Student: The target is a VHS domain-containing protein from Rhabditida: MPIFGEAPSPYDETVEKVTAETCTTENWTLILDICDRVIADQNKGAKLCLLSVKKRLNHRDPHVVLLALSLLDSLWSNCGVAFRREVSSREFSQELSFKATHVSWEHFIDMR

The starting binder is a nanobody, numbered sequentially along its chain: EVQLVESGGGLVQAGGSLRLSCVASGITIGNHIMAWYRQPPGNERDWVATIIAGLGFAADSVKGRFTVSRDNAKNTLYLQMNSLEPEDTATYYCWDFRNRIWGQGTLVTVSS

Predicted starting complex, target first:
């Protein structure tokens, strides 16, 4: 249902930048900036940020999806308890479960 | 030096349980994406389960039977395996997505 996942969010531009298919490394400056904005907007920052992340999790390019999962894990670590609570909500955790089980985890196998 | 060391494998009868451990050294694995893979004899390495943002996700073939978890105080990733079947026979490996490293593996043999 696209209305829900397509609504604009003030985090869209930055989240898209850190999850662009051309990214090869994590942009910690931008990731920490996202966290600061989420913490400053205690009432709605987590939900709005996750709306942007959710759009990237729904991307057709699996590389973008994997970058979005990596971003989510970094935000989980850095954006405080309100963010962690929102990630664990029924709505978001069901979508995450679907995406995590359909990621081609074999692409990250390194046989060294 | 960064290492992952799996343990807890062995011989178990069908229907039994094992808990595998993956102890990390040289890194702190809290808040990393971590995963378990397995390599059945004569086959490719298959994804088993991943932990992201404190939430565990498992492949359909083991869903409901295997649970991934992490104890940050012990710097250890776990795989609880219940209701084991002969088809679960494999060498089990842990994988740290962030550092892209494997452990050496622990052999699980499930006899009928």
């Amino acid at each position: 249902m696209p209305i829900f996942g397509e609504a604009p969010s003030p985090y869209d531009e930055t989240v898209e930048k850190v999850t662009a298919e051309t990214c090869t490394t994590e942009n910690w400056t931008l990731i920490l900036d996202i966290c600061d904005r989420v913490i400053a907007d205690q009432n709605k920052g987590a939900k709005l940020c996750l709306l942007s992340v959710k759009k990237r999790l729904n991307h057709r390019d699996p590389h973008v999806v994997l970058l979005a999962l990596s971003l989510l894990d970094s935000l989980w670590s850095n954006c405080g308890v309100a963010f962690r609570r929102e990630v664990s909500s029924r709505e978001f955790s069901q979508e995450l479960s679907f995406k995590a089980t359909h990621v081609s985890w074999e692409h990250f196998i390194d046989m060294r | 030096e960064v290492q992952l060391v799996e343990s807890g494998g062995g011989l178990v009868q069908a229907g039994g349980s094992l808990r595998l451990s993956c102890v990390a050294s040289g890194i702190t694995i809290g808040n990393h994406i971590m995963a378990w893979y397995r390599q059945p004899p004569g086959n490719e390495r298959d994804w088993v389960a991943t932990i992201i943002a404190g939430l565990g996700f498992a492949a359909d073939s083991v869903k409901g039977r295997f649970t991934v978890s992490r104890d940050n105080a012990k710097n250890t990733l776990y795989l609880q395996m219940n209701s084991l079947e002969p088809e679960d026979t494999a060498t089990y490996y842990c994988w740290d997505f962030r550092n892209r490293i494997w452990g050496q593996g622990t052999l699980v043999t499930v006899s009928s």

Where do they meet?

Tutor: On a mostly helical surface. Binder I33 in CDR1 lies against target L69, S70 and W105, CDR2 reaches target D73, W76 and L96, and the framework and CDR3 cover target W105, F108 and I109. All structures and outcomes here are computed, with nothing measured in a lab. Each mutant is compared with its parent, the best design so far.

Student: What consequence do G54P and A58Y, both in CDR2, have for binding?

Tutor: It is predicted to weaken. Proline rests on target W76, which glycine only grazed, while tyrosine stays marginal to target T101. Binder I33 and I52 lose target W105, and I33 loses its backbone hydrogen bond to target D73, perhaps outweighing the gains.

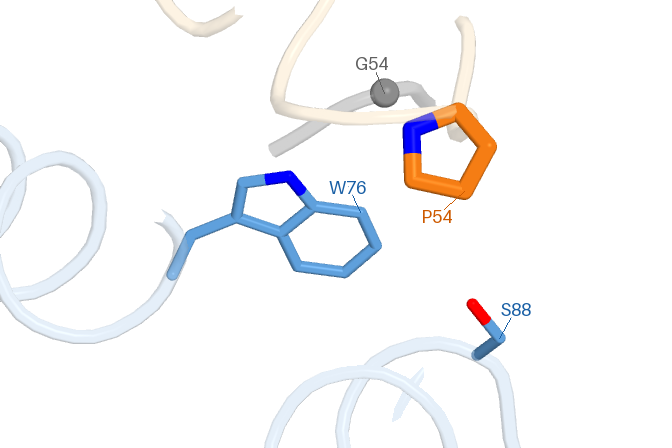
G54P beside target W76 and S88, with the old side chain gray, the new one orange and target residues blue. Dashes in these pictures mark polar contacts in a single prediction; some don't hold up in repeat predictions, and the text doesn't count them.

Student: Does F57Y in CDR2 improve or worsen binding?

Tutor: It worsens predicted binding. Both rings lie on target L96, S97 and A100, so the contacts offer little explanation. The added hydroxyl may simply lack a partner.

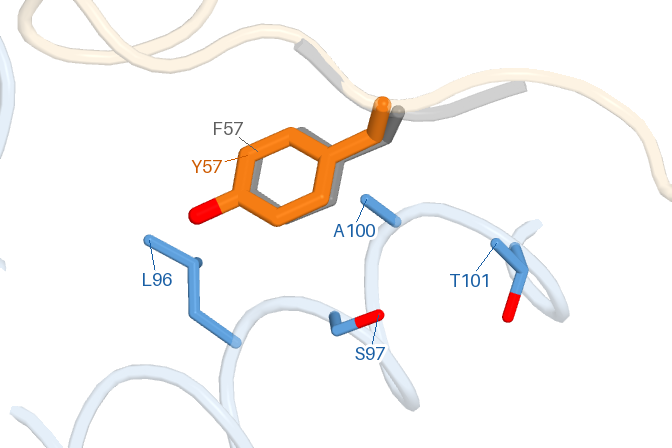
F57Y with target L96, S97, A100 and T101.

Student: Do T50I and G54V in CDR2 sacrifice binding strength?

Tutor: Yes, by the prediction. Isoleucine keeps threonine's contact with target W105, and valine leans on target W76, but binder I33 and I52 again lose W105. Either change could be responsible.

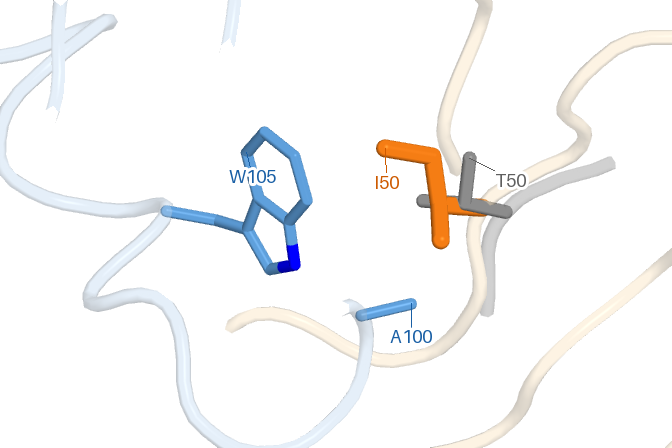
T50I with target A100 and W105.

Student: What's the effect of G30Y and I33L in CDR1?

Tutor: Positive, as modelled, so this becomes the parent. Position 30 has no steady contact either way. Position 33 keeps target L69 and trades S70, D73 and W105 for L66, while binder I52 gains target L96. Leucine against leucines plausibly helps, though neither change is isolated.

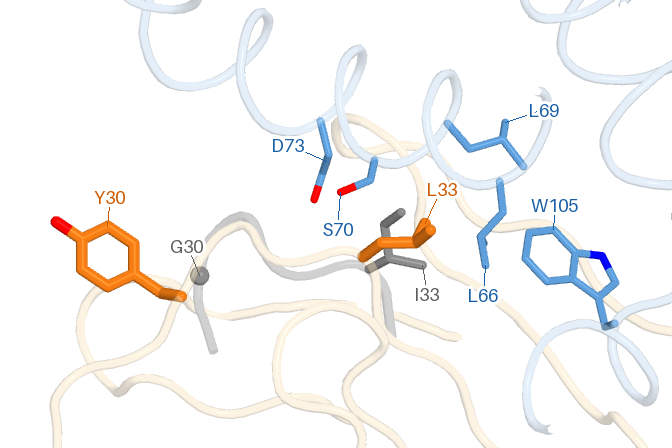
I33L and G30Y, with target L66, L69, S70, D73 and W105.

Student: How do L33H and G54Y alter recognition of the target?

Tutor: Predicted recognition worsens sharply, with no reliable binding arrangement. A polar ring replaces the leucine on target L66 and L69, and a bulky one replaces the glycine near target W76. Either might disrupt the fit.

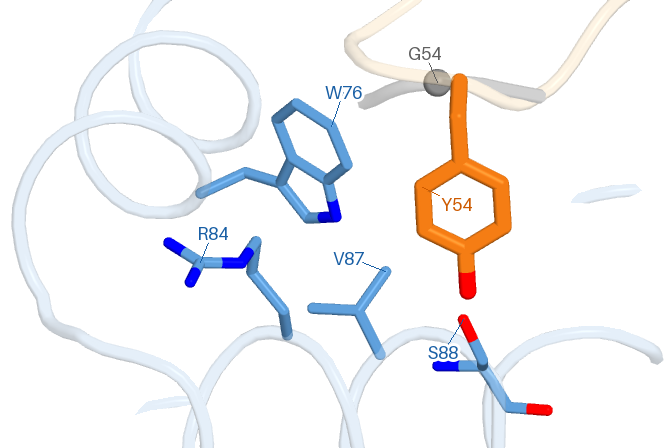
G54Y laid onto the parent's pose, with target W76, R84, V87 and S88.

Student: What happens if we go with A53W in CDR2 and R100T in CDR3?

Tutor: Predicted binding gets much weaker, and the placement is uncertain. Binder A53 sat against target W76, its backbone bonded to target D73, so tryptophan may be too large. Binder R100 only brushed the target, but its loss could contribute.

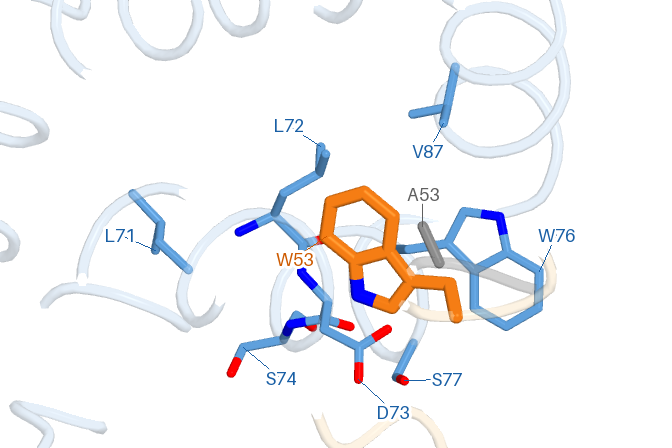
A53W laid onto the parent's pose, with target L72, D73, W76 and V87.

Student: What follows from L33D with G54M?

Tutor: A large predicted loss, without a trustworthy pose. Aspartate brings charge to the greasy patch of target L66 and L69, which is probably costly, although methionine at 54 may share the blame.

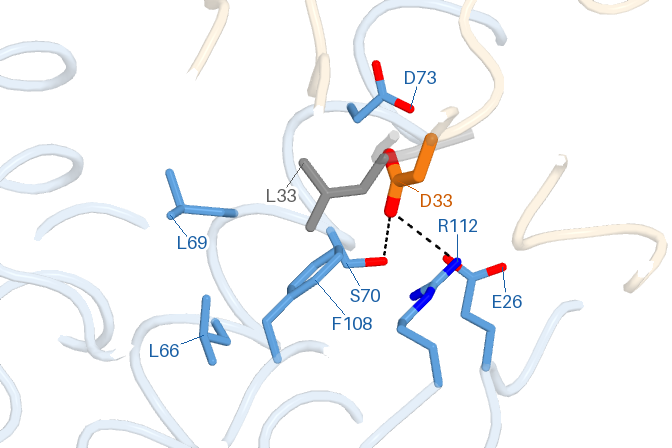
L33D with target L66, L69, S70 and D73.

Student: Is G54K alone better or worse?

Tutor: Far worse in the prediction, with no dependable docking. Glycine hardly touched target W76, so its value may lie in its small size or the backbone shapes it allows.

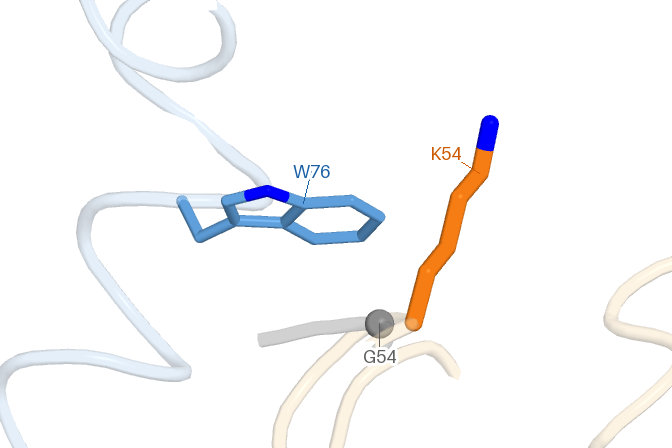
G54K laid onto the parent's pose, beside target W76.

Student: Do N31S in CDR1 and G54L cost any strength?

Tutor: Yes, predicted strength falls. Serine, like asparagine, only skims the target around D73 and S77. Leucine settles on target W76, but as with proline and valine, that contact comes with no overall benefit.

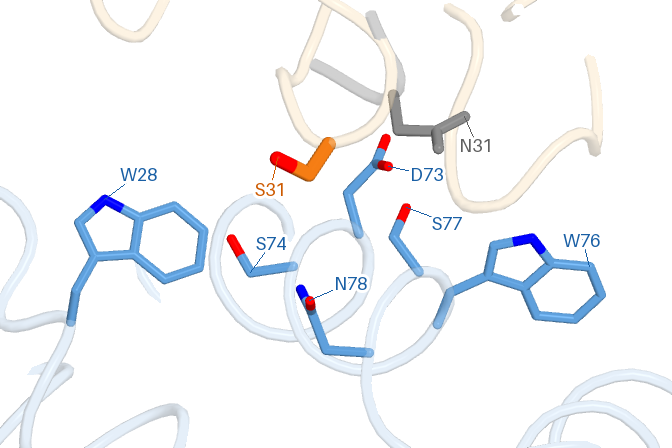
N31S with target D73, S74, S77 and N78.

Student: What's the verdict on L33R with A53F?

Tutor: Strongly negative, as computed, and the binder shifts. Arginine keeps target L69, leaves L66 and bonds to the backbone of target K99. Phenylalanine spreads over target L72, D73, W76 and V87, but alanine's backbone bond to D73 is gone. Added contacts need not mean a better fit.

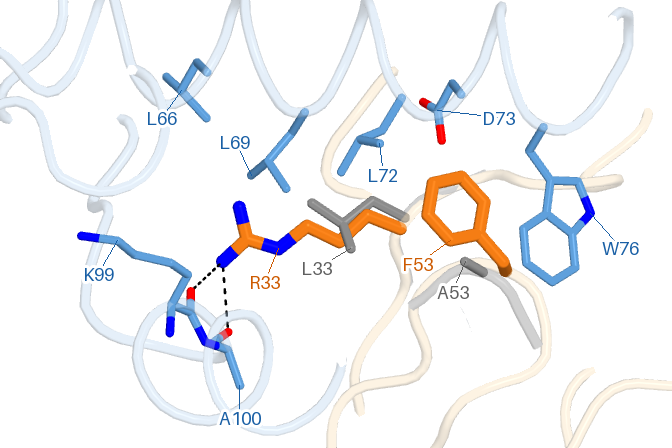
L33R and A53F, the parent laid onto the new pose, with target L69, L72, D73, W76 and K99.

Student: How does R98N in CDR3 affect recognition?

Tutor: Predicted recognition improves, and this is the new parent. Arginine formed a salt bridge with target E26. Asparagine instead touches target L66 and hydrogen-bonds to target S70, while binder A53 gains target L72. The shorter side chain may let the binder sit closer.

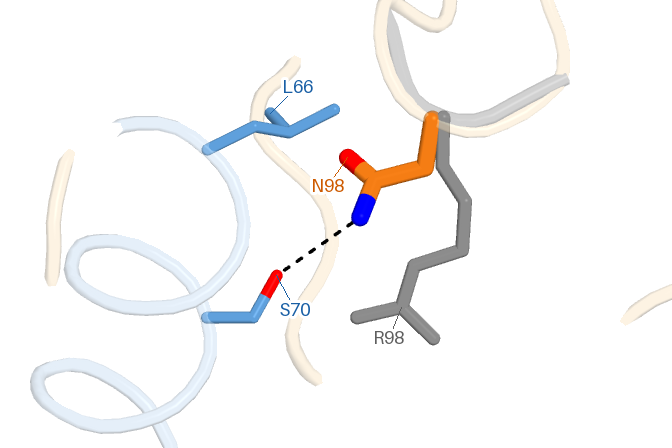
R98N, the parent laid onto the new pose, with target L66 and S70.

Student: What if we take L33N with N98L?

Tutor: Binding is predicted to drop steeply, with no clear pose. Binder L33, by now touching target L66, L69 and W105, turns polar, and leucine at 98 cannot make the side-chain bond to target S70. Both could matter.

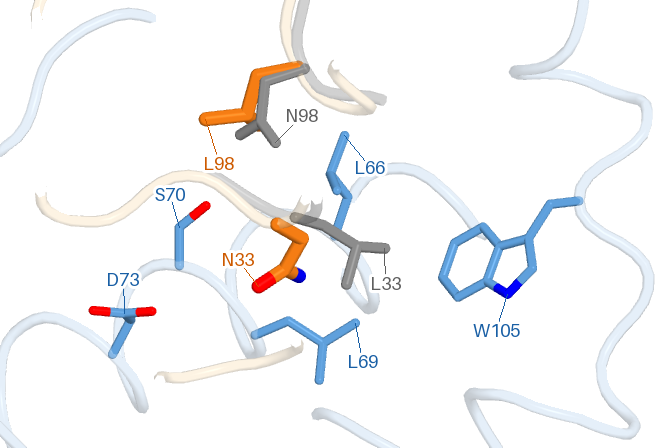
L33N and N98L laid onto the parent's pose, with target L66, L69, S70 and W105.

Student: What do A53G and G54A do to binding?

Tutor: It becomes much weaker in the prediction, and the pose is unreliable. Position 53 loses the methyl group against target L72 and W76, and position 54 gains one. This turn seems sensitive even to tiny changes.

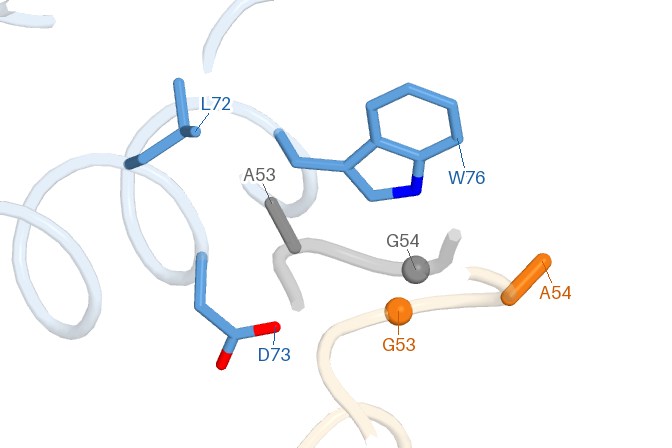
A53G and G54A with target L72, D73 and W76.

Student: Do N31L and A53L help or hurt?

Tutor: They hurt predicted binding badly, leaving no credible arrangement. In this parent, binder N31 has side-chain hydrogen bonds to target E26 and S74, which leucine cannot make. Leucine at 53 may also crowd target L72 and W76.

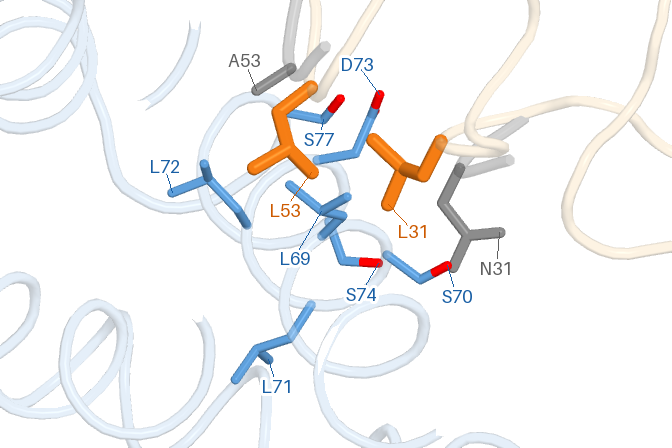
N31L and A53L laid onto the parent's pose, with target S70, L72, D73 and S74.

Student: Is strength sacrificed with L33V and A53L?

Tutor: Yes, a great deal by the prediction, and no firm pose emerges. Valine may fall short of target L66, L69 and W105, while leucine again enlarges position 53. Their effects cannot be separated.

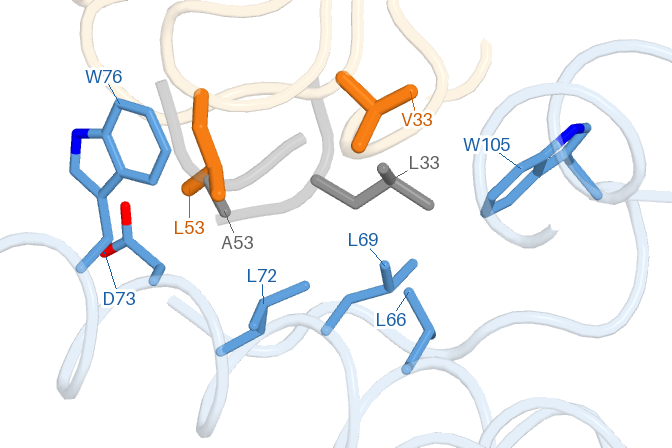
A53L and L33V with target L66, L69, L72, W76 and W105.

Student: Briefly, what's the effect of L33N alone?

Tutor: Negative, as predicted. Asparagine still touches target L66 and L69, and adds hydrogen bonds to L66's backbone and to target S70. But it loses target W105, and binder A53 loses its bond to target D73. Polar bonds apparently cannot replace leucine's hydrophobic fit.

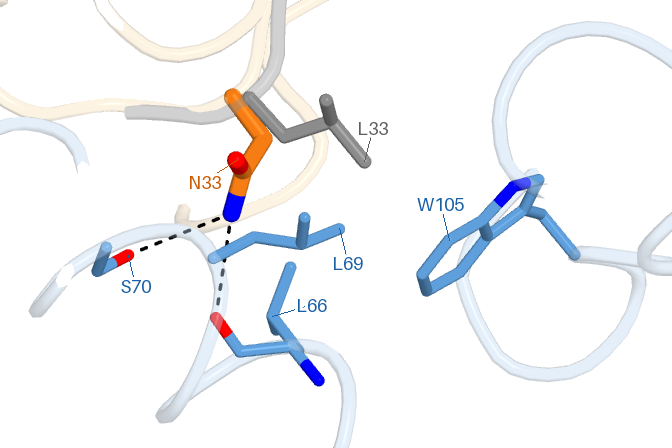
L33N with target L66, L69, S70 and W105.

Student: How does recognition change with G54Y and F57Y?

Tutor: It is predicted to worsen greatly, with no convincing placement. Glycine near target D73 and W76 gives way to a large ring, and the ring on target L96, S97 and A100 gains a hydroxyl. That agrees with earlier mutants at both positions.

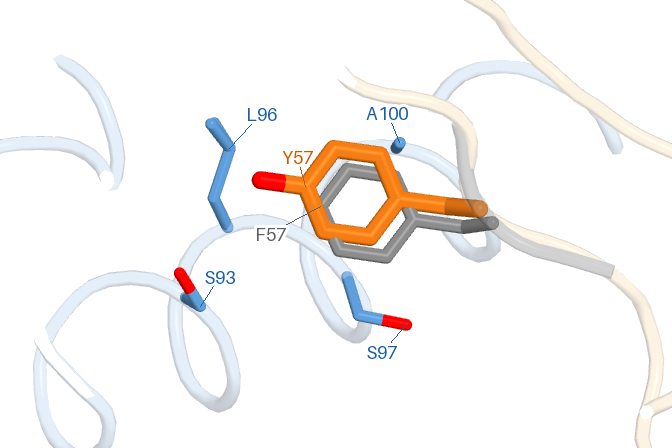
F57Y with target S93, L96, S97 and A100.

Student: What happens with Y30R and N31G in CDR1?

Tutor: Predicted binding improves, and both are kept. Tyrosine had come to rest on target W28 and bond to target N78; arginine instead forms a salt bridge with target E26. Glycine gives up asparagine's hydrogen bonds, and the bonds from binder A53 to target D73 and binder N98 to target S70 also go. Charge pairing or a more flexible loop may compensate, but the contacts don't settle it.

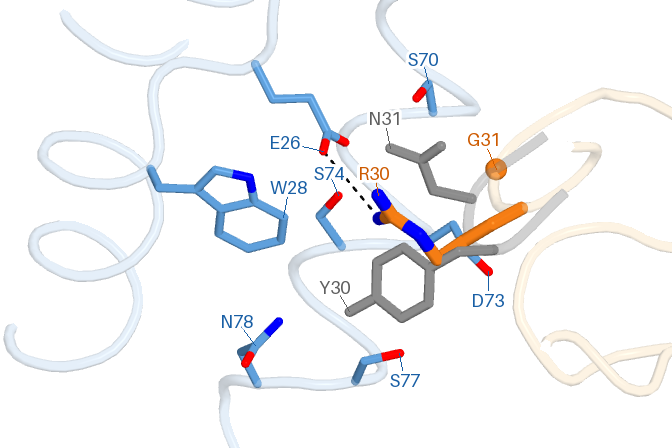
N31G and Y30R with target E26, W28, S70, D73, S74 and N78.

Student: Which design is best overall?

Tutor: That one, which differs from the start by G30R, N31G, I33L and R98N: EVQLVESGGGLVQAGGSLRLSCVASGITIRGHLMAWYRQPPGNERDWVATIIAGLGFAADSVKGRFTVSRDNAKNTLYLQMNSLEPEDTATYYCWDFNNRIWGQGTLVTVSS

It is predicted to bind far better than the start, with a confidently modelled interface.

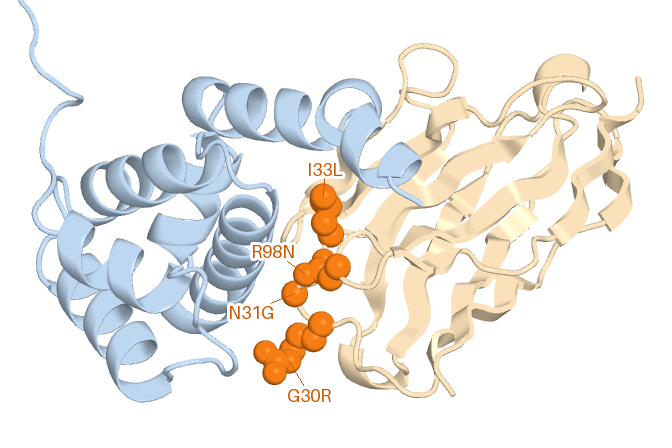
The final complex, target pale blue and binder pale orange, with side chains that differ from the start as orange spheres.

Student: So what does this target want from a binder?

Tutor: The predictions favor a largely hydrophobic interface. Binder L33 covers target L66, L69 and W105, with N98 also against L66. In CDR2, I52 and F57 meet target L96 and A100, and A53 and L55 meet target W76. Binder F97 lies on target W105, F108 and I109, while Y37, W47 and T50 supply hydrogen bonds around target A100 and H102. At the edge, arginine at 30, tested only with glycine at 31, pairs with target E26.

They favor keeping alanine at 53, though it was never changed alone, and glycine at 54, where every mutant with a replacement fared worse. They disfavor polar or charged side chains at 33, a hydroxyl on the ring at 57, and extra bulk in the CDR2 turn, even when it adds contacts.